# Nanobody design against a Bacteroidota 3-keto-disaccharide hydrolase domain

The target is a 3-keto-disaccharide hydrolase domain-containing protein from Bacteroidota; the chain shown may be one domain of it. The binder is a nanobody of 115 residues. Both chains are numbered sequentially from their first residue, so the nanobody numbers do not follow an antibody scheme.

Target sequence: MNNIKLSIALLLVAFSPAIAQQKSKLVPENRTISALKEKAGVHLSAAEGSGIAWVKDVTFTNGTIEIDLRGKNVKQGSFIGVAFHGISKDDCEAVYFRPFNFVATDSLASMHMVQYVQDTLYGWERLRDEHPGVYENKLATPPDPNNWFHVKVVVEGTSIKAYVNNTLCLSVTSLNKKNTGKLGLWVGNGSDGDFANLKIKHN

Starting nanobody sequence: EVQLVESGGGLVQTGDSLRLSCAASGSLSGGASRAWFRQAPGKQRELVARVTYDGITHYADFAKVRFTISRDTAKQTVYLQMSSLRPEDTAVYYCAVDDDVYRYWGQGTQVTVSS

Computed backbone of the complex, before any changes:
Amino acid sequence: MNNIKLSIALLLVAFSPAIAQQKSKLVPENRTISALKEKAGVHLSAAEGSGIAWVKDVTFTNGTIEIDLRGKNVKQGSFIGVAFHGISKDDCEAVYFRPFNFVATDSLASMHMVQYVQDTLYGWERLRDEHPGVYENKLATPPDPNNWFHVKVVVEGTSIKAYVNNTLCLSVTSLNKKNTGKLGLWVGNGSDGDFANLKIKHN
Amino acid sequence: EVQLVESGGGLVQTGDSLRLSCAASGSLSGGASRAWFRQAPGKQRELVARVTYDGITHYADFAKVRFTISRDTAKQTVYLQMSSLRPEDTAVYYCAVDDDVYRYWGQGTQVTVSS
């Protein structure tokens, strides 16, 4: 009479809480992500083309995105912001900043401090041609281009409003056909950047 | 300072093809985009085609089928290949370069398409 023993082996995979909190919350596209030492946040490396660190397991529709950004005063080498309603870096909306223009004394350059895009159908070049002055703006009180600044993006239906240090700087109507998708940390061509204190409020 | 030198315009017949070239000189950012605009007599200047630094193209509706924009990054040159030309394509064609701050214009090249 054969005794049958059924053994169930439960494999437990333990992840370090510190590692999971640092990198496991972000999915990189065209960038390397590293942790900041001095602040709860991350650095995105520079590379050719835009790049995004997508927030894992978050679908954003309407609500408020708050984050601290730090770029640098390098002409055409610091594009930093947030992406939302995303499928990929080539199919998303973004609100981003040009910190190198925060110190512009030229009236034309100062009009290009904050930008909305719907990539890649409505890039900044197309929007400037078809809708001059609508999808970009100056900041009333530009931050130091090398220091942290606080950003808030409020999305309600097709309404998108961006604030820098609690001052409204951009108000646009979304050009995206969908109103839901991924949320991410965005950098532009050739740009690196620092991101900290991300807060998401869903409505 | 950026300078733009256009070439390749001229008088052609309906149905002909023509290739416009625009060479840029001076310091351009790696992110600068290139475009062709045109201005017909009595009309406002209008976009024909654009190409971004990473090769994303956009065409005006009238250009989508018959015109092709391309670039040679090493030569800092942008091209407009025009096919099946029609009298309504008669215009001065302008090259433009956009960086994040400024737009630079060429002087224009005349294209005249006879019946």

## The site

The modelled site on the target mixes charge with aromatic surface. Acidic residues (Asp106, Glu125, Asp129, Glu130) sit among basic ones (Arg98, Arg126, Arg128), with Phe79, Phe100 and Trp124 nearby. Loops around Gly49, Gln76 and Asn189 add small and polar surface.

In the starting nanobody, CDR1 reaches the target's Gln76 through Ser29 and Glu125 through Ser33. In CDR2, Arg50 packs against the target's Glu125 and forms a salt bridge with Asp129, while Tyr53 covers Gly49 and Asn189, Ile56 meets Thr120 and His58 lies on Arg126. CDR3 supplies a run of contacts from Asp98 to Arg103, ending in a salt bridge between Arg103 and the target's Asp129.

Structures and binding effects here all come from computation; nothing has been measured at the bench. Each design below is compared with the incumbent, the best design up to that point.

## Design 1: glycine 30 to alanine, aspartate 100 to histidine

Gly30, in CDR1, only grazes the target's Asn189. Asp100, in CDR3, does much more: it packs among the target's Phe79, Arg98 and Trp124, forms a salt bridge with Arg98, and makes a hydrogen bond to Arg128 through its backbone.

Computed for the pair: tighter binding to the target, by a plain margin. Both mutations are carried forward. Ala30 touches Asn189 as lightly as glycine did. His100 gives up the salt bridge but keeps the packing, hydrogen-bonds to Arg98 and Trp124, and makes backbone hydrogen bonds to Gln76 and Arg128. Ser29 loses its hydrogen bond to Gln76. An aromatic, polar ring probably suits this mixed pocket better than a short acid, though the two mutations are not separated.

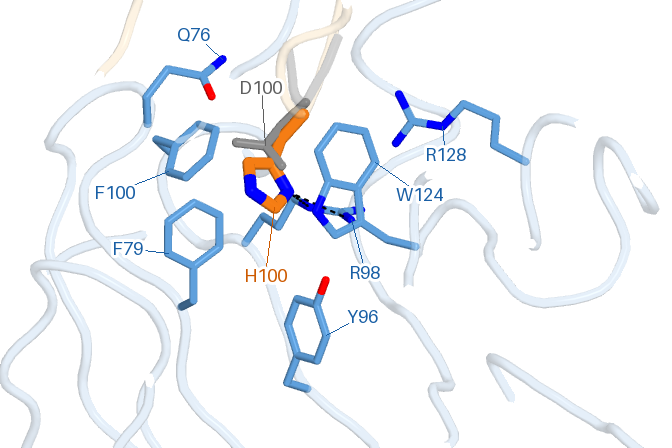
Aspartate 100 (gray) to histidine (orange), with target residues including Arg98, Phe79 and Trp124 in blue. The close-ups each come from a single predicted structure, whose polar contacts are dashed; the description keeps to bonds found in a majority of the models.

## Design 2: serine 29 to threonine

In the incumbent, CDR1 residue Ser29 packs against the target's Gln76 without a hydrogen bond.

For binding to the target, serine 29 to threonine is predicted to be inconsequential, so Ser29 stays. Thr29 packs on Gln76 just as serine does. The two side chains are both small and carry a hydroxyl, which likely explains the small effect.

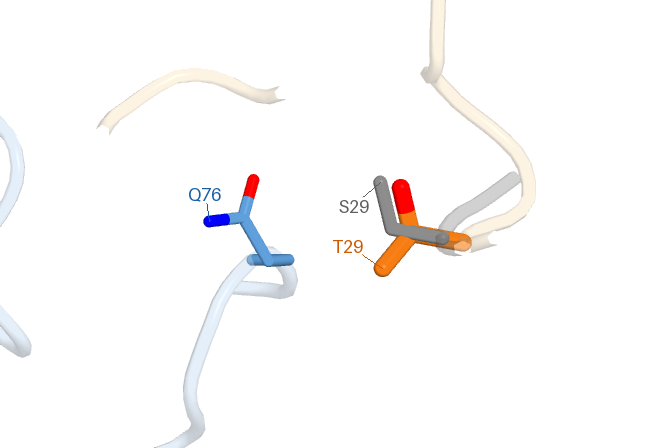
Serine 29 to threonine, beside the target's Gln76.

## Design 3: tyrosine 53 to arginine, tyrosine 102 to leucine

Tyr53 in CDR2 packs over the target's Gly49 and Asn189. Tyr102 in CDR3 hydrogen-bonds to the target's Asp106 and packs on Leu108.

Predicted binding by the double variant trails that of the incumbent, and neither mutation is kept. Arg53 finds a salt bridge with the target's Glu48 and still packs on Asn189, but leaves Gly49. Leu102 only brushes Asp106 and Leu108, and cannot replace the lost hydrogen bond. His100 also shifts its contacts, gaining Phe100 and Asn101 while losing its hydrogen bond to Trp124. The new charge pair apparently does not pay for these losses, but the blame cannot be divided between the two positions.

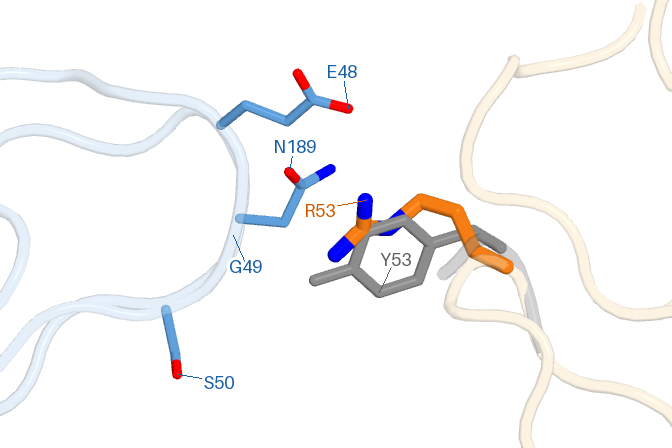
Tyrosine 53 to arginine, near the target's Glu48, Gly49 and Asn189.

## Design 4: isoleucine 56 to lysine, aspartate 99 to tyrosine

Ile56 in CDR2 packs on the target's Thr120. Asp99 in CDR3 packs on the target's Gln76 and hydrogen-bonds to it.

This pair is worth a look, because it is predicted to impair binding to the target severely. The incumbent keeps Ile56 and Asp99. The model finds no placement it trusts for the variant, so there are no new contacts to interpret. One mutation puts a charge where a greasy side chain was, and the other replaces a small acid with a bulky ring; either could plausibly disturb the interface.

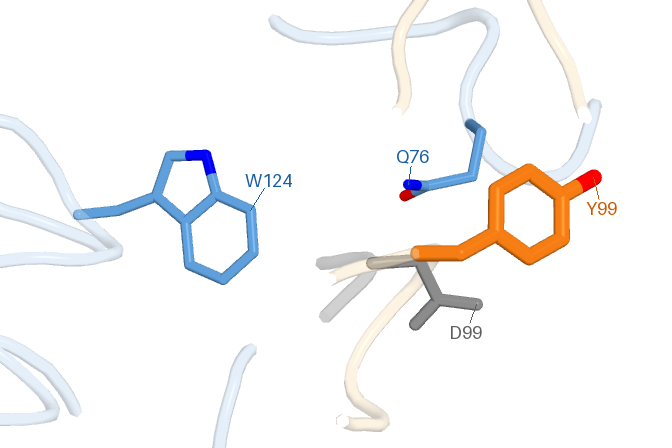
Aspartate 99 to tyrosine, near the target's Gln76 and Trp124.

## Design 5: glycine 31 to threonine, threonine 52 to asparagine

Both positions make only light contact in the incumbent: Gly31 of CDR1 with the target's Trp124 and Asn189, and Thr52 of CDR2 with Glu125.

Computed for this pair: much weaker binding to the target. Gly31 and Thr52 remain. The complex is not placed with confidence, and the slight contacts of the old residues do not account for so large a drop. Added bulk at glycine 31 may be poorly tolerated in a tight spot, but the pair leaves that open.

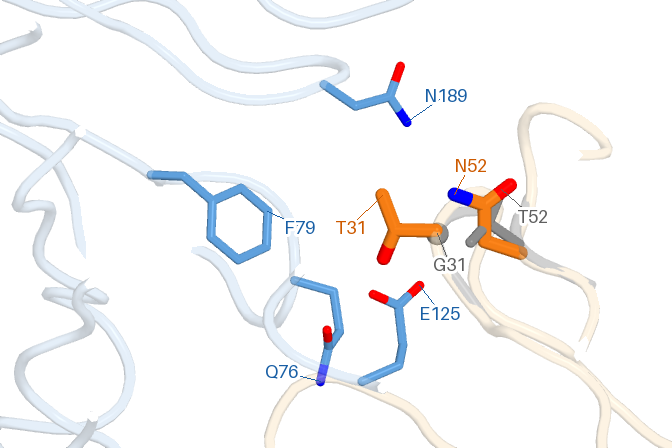
Glycine 31 to threonine and threonine 52 to asparagine, with the target's Gln76, Phe79, Glu125 and Asn189.

## Design 6: alanine 30 to serine, tyrosine 53 to phenylalanine

Ala30 skims the target's Asn189, while Tyr53 packs on Gly49 and Asn189.

For binding to the target, this pair is predicted to be inconsequential, and the incumbent stands. Ser30 picks up a hydrogen bond to Asn189, and Phe53 packs on the same two residues as tyrosine. The ring at 53 seems to matter more than its hydroxyl, which makes no listed contact with the target.

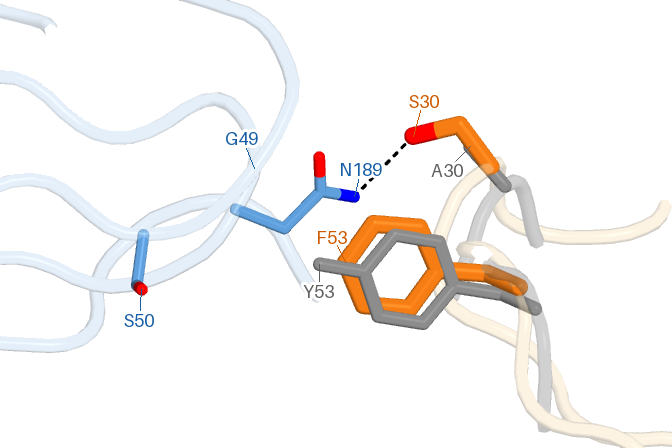
Tyrosine 53 to phenylalanine and alanine 30 to serine, near the target's Gly49, Ser50 and Asn189.

## Design 7: tyrosine 53 to histidine

Here the same Tyr53, packed on the target's Gly49 and Asn189, is changed alone.

Predicted binding by the histidine 53 variant trails that of the incumbent by a wide margin, so Tyr53 stays. No confident arrangement of the complex emerges. Histidine is aromatic too, but smaller and more polar than tyrosine or phenylalanine, so it probably covers this patch less well.

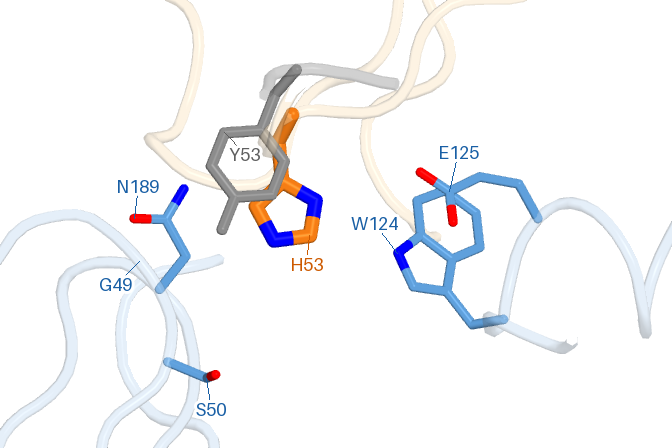
Tyrosine 53 to histidine, with the target's Gly49, Ser50, Trp124, Glu125 and Asn189.

## Design 8: threonine 52 to lysine, tyrosine 53 to valine

Thr52 makes its faint contact with the target's Glu125, next to Tyr53 on Gly49 and Asn189.

This pair is worth a look, because the prediction is that it strongly impairs binding to the target. Neither mutation is adopted. The modelled complex is again too uncertain to yield contacts. Valine is greasy but has no ring and covers less surface than tyrosine, a likely handicap; the share due to Lys52 is unknown from this design.

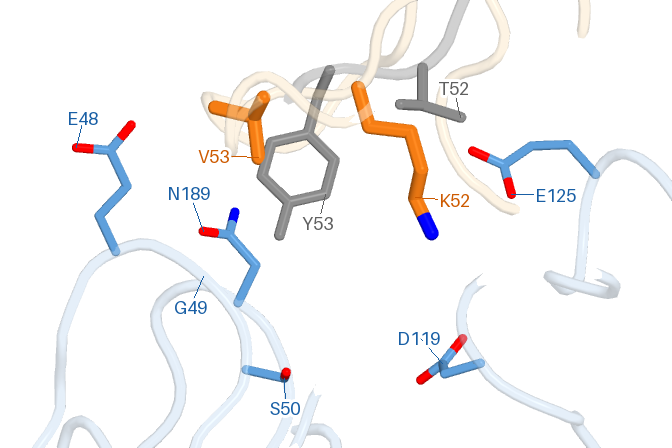
Tyrosine 53 to valine and threonine 52 to lysine, with target residues including Gly49, Glu125 and Asn189.

## Design 9: threonine 52 to lysine

This design tests the lysine by itself, with Tyr53 intact. Thr52 again starts from a marginal touch on the target's Glu125.

Computed for threonine 52 to lysine: far weaker binding to the target, and Thr52 is retained. Yet Lys52 does what its charge suggests, packing on Glu125 and forming a salt bridge with it. Elsewhere, Asp99 loses both its packing and its hydrogen bond to the target's Gln76, and His100 loses its backbone hydrogen bond there, though it now packs on that residue. The likely lesson is that a new salt bridge can cost more than it brings if the CDR3 contacts slip.

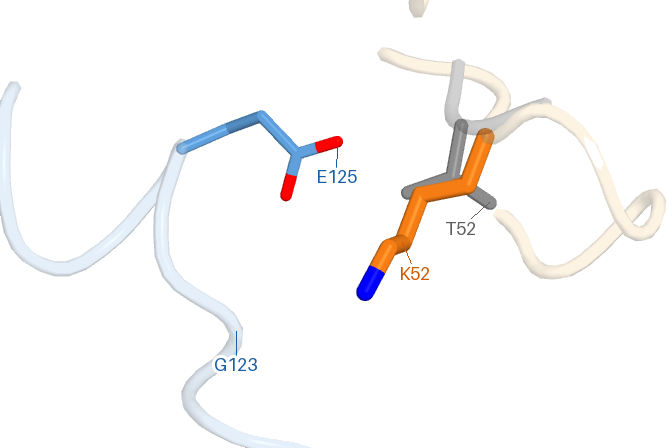
Threonine 52 to lysine, beside the target's Gly123 and Glu125.

## Design 10: serine 29 to glutamine

Ser29 still packs on the target's Gln76.

For binding to the target, serine 29 to glutamine is predicted to be inconsequential, and serine is kept. Gln29 packs on Gln76 as before, while His100 loses its hydrogen bond to Trp124. The longer side chain remains polar and uncharged, which probably helps it fit in at this position.

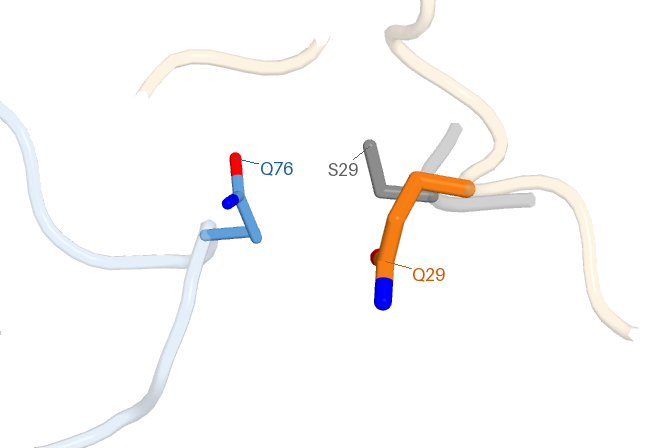
Serine 29 to glutamine, beside the target's Gln76.

## Design 11: aspartate 98 to glutamate

Asp98, at the start of the CDR3 contacts, packs on the target's Trp124.

Predicted binding by the glutamate 98 variant surpasses that of the incumbent by a plain margin, and Glu98 is carried forward. The contacts do not explain this: the packing on Trp124 is gone, and Glu98 sits near the target's Asp129, a like charge that should be mildly unfavorable. The gain is best treated as an unexplained prediction.

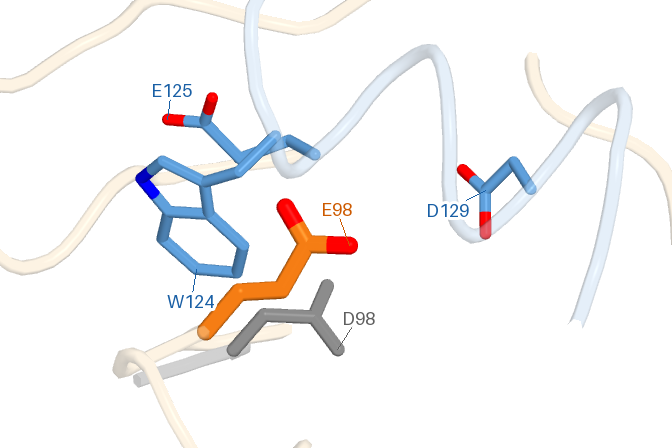
Aspartate 98 to glutamate, near the target's Trp124, Glu125 and Asp129.

## Design 12: serine 29 to threonine, histidine 58 to glutamine

Ser29 packs on the target's Gln76, and His58 in CDR2 packs on Arg126.

This pair is worth a look, because it is predicted to improve binding to the target plainly. Thr29 and Gln58 both join the incumbent. Thr29 keeps the Gln76 contact. Gln58 stays on Arg126 and adds a hydrogen bond to the target's Glu130, while Ile56 gains packing on Thr120. Since threonine 29 alone made little difference on an earlier background, Gln58 is the likelier source of the gain, though it is not tested alone.

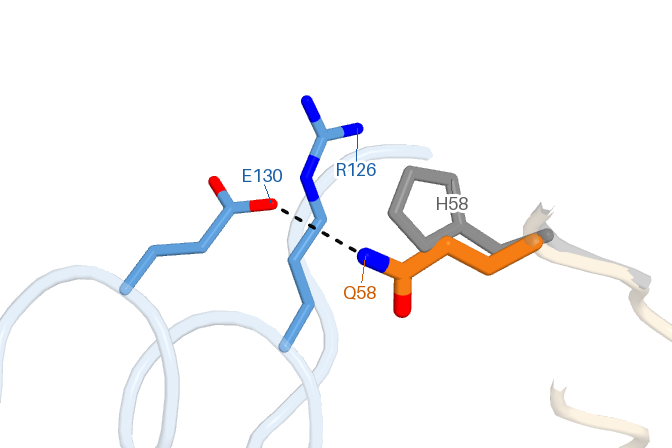
Histidine 58 to glutamine, with the target's Arg126 and Glu130.

## Design 13: glutamine 58 to tryptophan

Gln58 now packs on the target's Arg126 and hydrogen-bonds to Glu130.

Computed for glutamine 58 to tryptophan: weaker binding to the target, so Gln58 stays. Trp58 still packs on Arg126 but loses the hydrogen bond to Glu130. A large, mostly nonpolar ring is probably a poorer partner for this charged pair than a compact polar side chain.

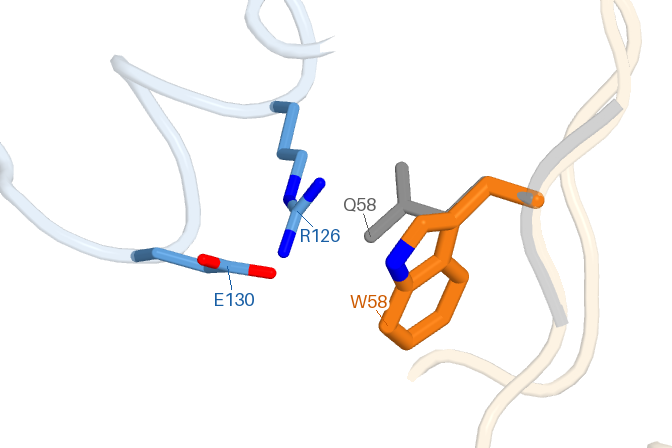
Glutamine 58 to tryptophan, with the target's Arg126 and Glu130.

## Design 14: arginine 50 to lysine, histidine 100 to arginine

Arg50 packs on the target's Glu125 and forms a salt bridge with Asp129. His100 holds its place among Phe79, Arg98 and Trp124, with backbone hydrogen bonds to Gln76 and Arg128.

For binding to the target, this pair is predicted to be very harmful, and both old residues remain. The model commits to no pose. Arg100 would put a positive charge near the target's Arg98 and Arg128, a plausible source of repulsion, but the change at 50 may contribute as well.

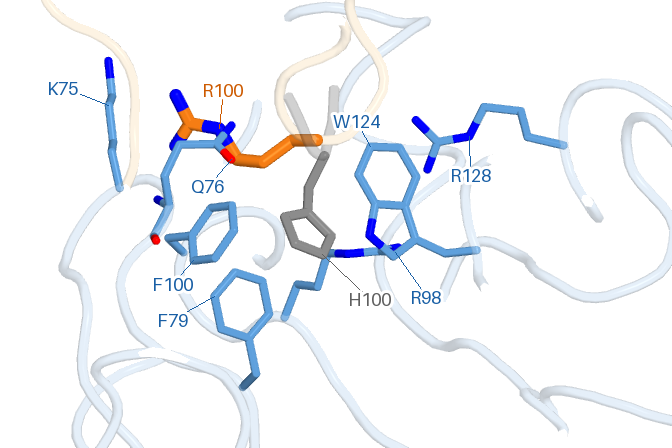
Histidine 100 to arginine, laid onto the earlier design's pose, with target residues including Arg98, Trp124 and Arg128.

## Design 15: tyrosine 53 to serine, histidine 100 to aspartate

Tyr53 covers the target's Gly49 and Asn189; His100 sits in the Phe79, Arg98 and Trp124 pocket. The second mutation restores the starting residue at 100.

Predicted binding by the double variant falls far behind that of the incumbent, which is unchanged. Ser53 hydrogen-bonds to Asn189 but no longer packs there or on Gly49. Asp100 recovers its salt bridge with Arg98, hydrogen-bonds to Gln76, packs on Arg98 and Phe100, and keeps the backbone hydrogen bond to Arg128. It loses Phe79 and Trp124. Losing aromatic packing at both positions probably outweighs the polar gains.

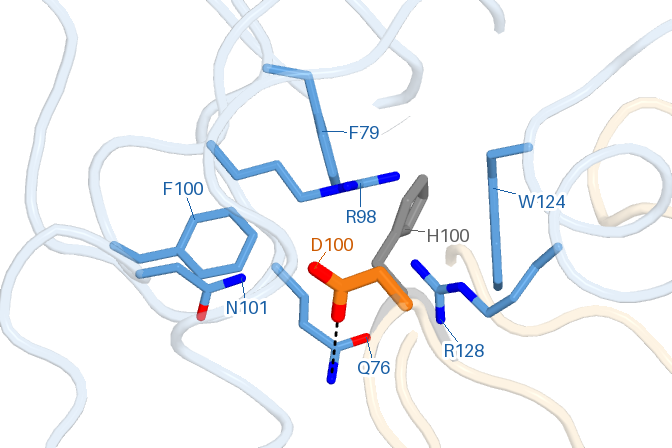
Histidine 100 to aspartate, with target residues including Arg98, Phe100 and Trp124.

## Design 16: arginine 50 to glycine

Arg50, with its packing on the target's Glu125 and salt bridge to Asp129, is now changed alone.

Arginine 50 to glycine is worth a look, because it is predicted to impair binding to the target severely. Arg50 is retained. No trusted pose results. Glycine has no side chain with which to answer the acidic pair, so the loss of charge and reach is a likely cause.

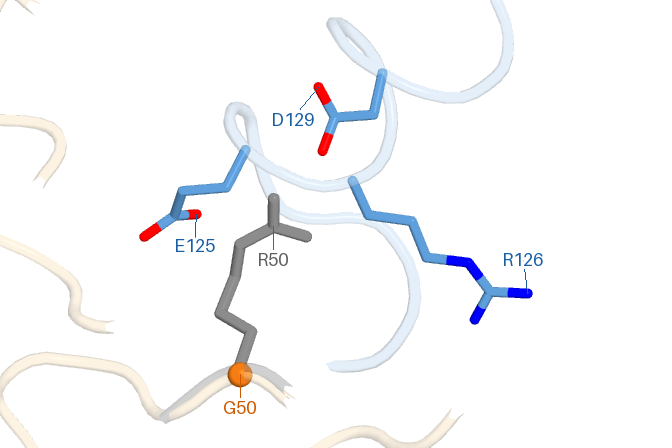
Arginine 50 to glycine, laid onto the earlier design's pose, near the target's Glu125, Arg126 and Asp129.

## Design 17: tyrosine 53 to arginine, aspartate 99 to leucine

Tyr53 packs on the target's Gly49 and Asn189, and Asp99 packs on and hydrogen-bonds to Gln76.

Computed for this pair: far weaker binding to the target, and neither mutation is kept. The nanobody shifts on the target. Arg53 now forms salt bridges with Asp90 and Asp119, hydrogen-bonds to Ser50 and packs on Thr120, but lies near the like-charged Lys89. Leu99 merely grazes Trp124 and Asn189. Leu28 gains contacts with Glu48, Asn189 and Gly190, while Thr29, Ser33 and Ile56 lose theirs with Gln76, Glu125 and Thr120. Leucine cannot replace the polar contact with Gln76, which may help loosen the original arrangement.

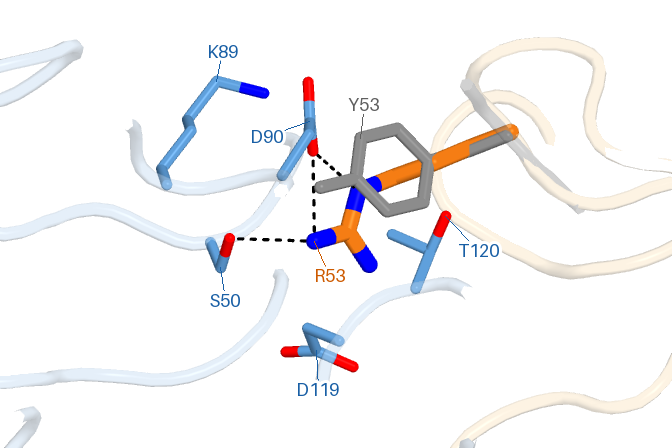
Tyrosine 53 to arginine, with the old binder laid onto the new pose, near the target's Ser50, Lys89, Asp90, Asp119 and Thr120.

## Design 18: arginine 50 to leucine, tyrosine 53 to phenylalanine

Arg50 again serves the target's Glu125 and Asp129, and Tyr53 serves Gly49 and Asn189.

For binding to the target, this pair is predicted to be very harmful, so the incumbent stands. The complex has no confident placement. Phenylalanine 53 was tolerated earlier alongside serine 30, so suspicion falls on Leu50, which has no charge to offer the two acids.

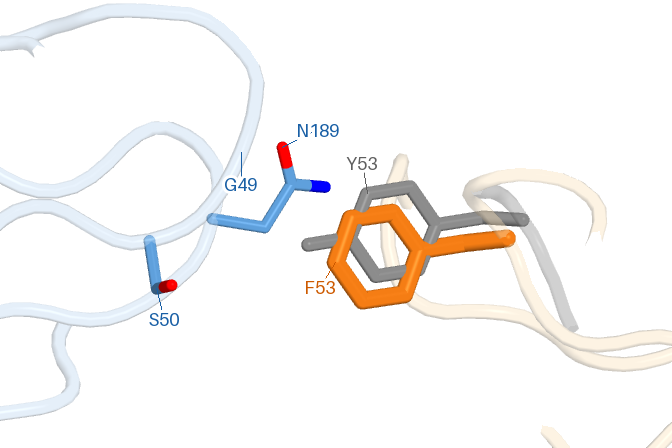
Tyrosine 53 to phenylalanine, laid onto the earlier design's pose, near the target's Gly49, Ser50 and Asn189.

## The best design

The overall best is the incumbent from design 12. It carries threonine 29, alanine 30, glutamine 58, glutamate 98 and histidine 100, and is predicted to bind far better than the starting nanobody, with a confidently modelled interface.

Final nanobody sequence: EVQLVESGGGLVQTGDSLRLSCAASGSLTAGASRAWFRQAPGKQRELVARVTYDGITQYADFAKVRFTISRDTAKQTVYLQMSSLRPEDTAVYYCAVEDHVYRYWGQGTQVTVSS

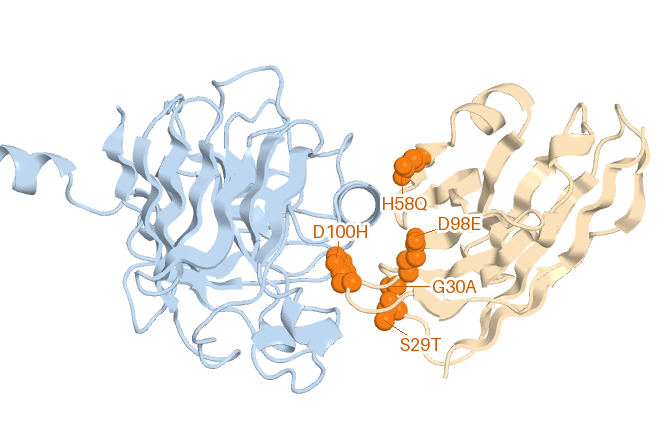
The whole final complex, target pale blue and nanobody pale orange, with the side chains that differ from the start as orange spheres.

## What this target wants from a binder

The predictions favor arginine at 50, facing the target's Glu125 and Asp129. Glycine alone is far worse, and the pairs containing lysine or leucine fail too, so positive charge by itself may not be enough.

Position 53 favors a large, greasy aromatic ring over Gly49 and Asn189. Tyrosine works and phenylalanine appears equivalent in one pair. Histidine alone does badly, as do the pairs containing arginine, valine or serine.

At 100, histidine is favored among the target's Phe79, Arg98 and Trp124. Its benefit arrived together with alanine 30, and the arginine and aspartate alternatives were tested only in pairs. Aspartate at 99 looks worth keeping for Gln76, since both pairs that replace it fare far worse.

Position 58 favors a compact polar side chain that can meet both Arg126 and Glu130; tryptophan is predicted to be worse. Glutamate at 98 is favored without a clear reason. Position 29 is forgiving: serine, threonine and glutamine score much alike.

Above all, avoid buying a salt bridge at the expense of the existing fit. Lysine at 52 gains one with Glu125 and is still predicted to bind far worse. Ser33, Val101 and Arg103 also touch the target, but were never varied, so their importance remains untested.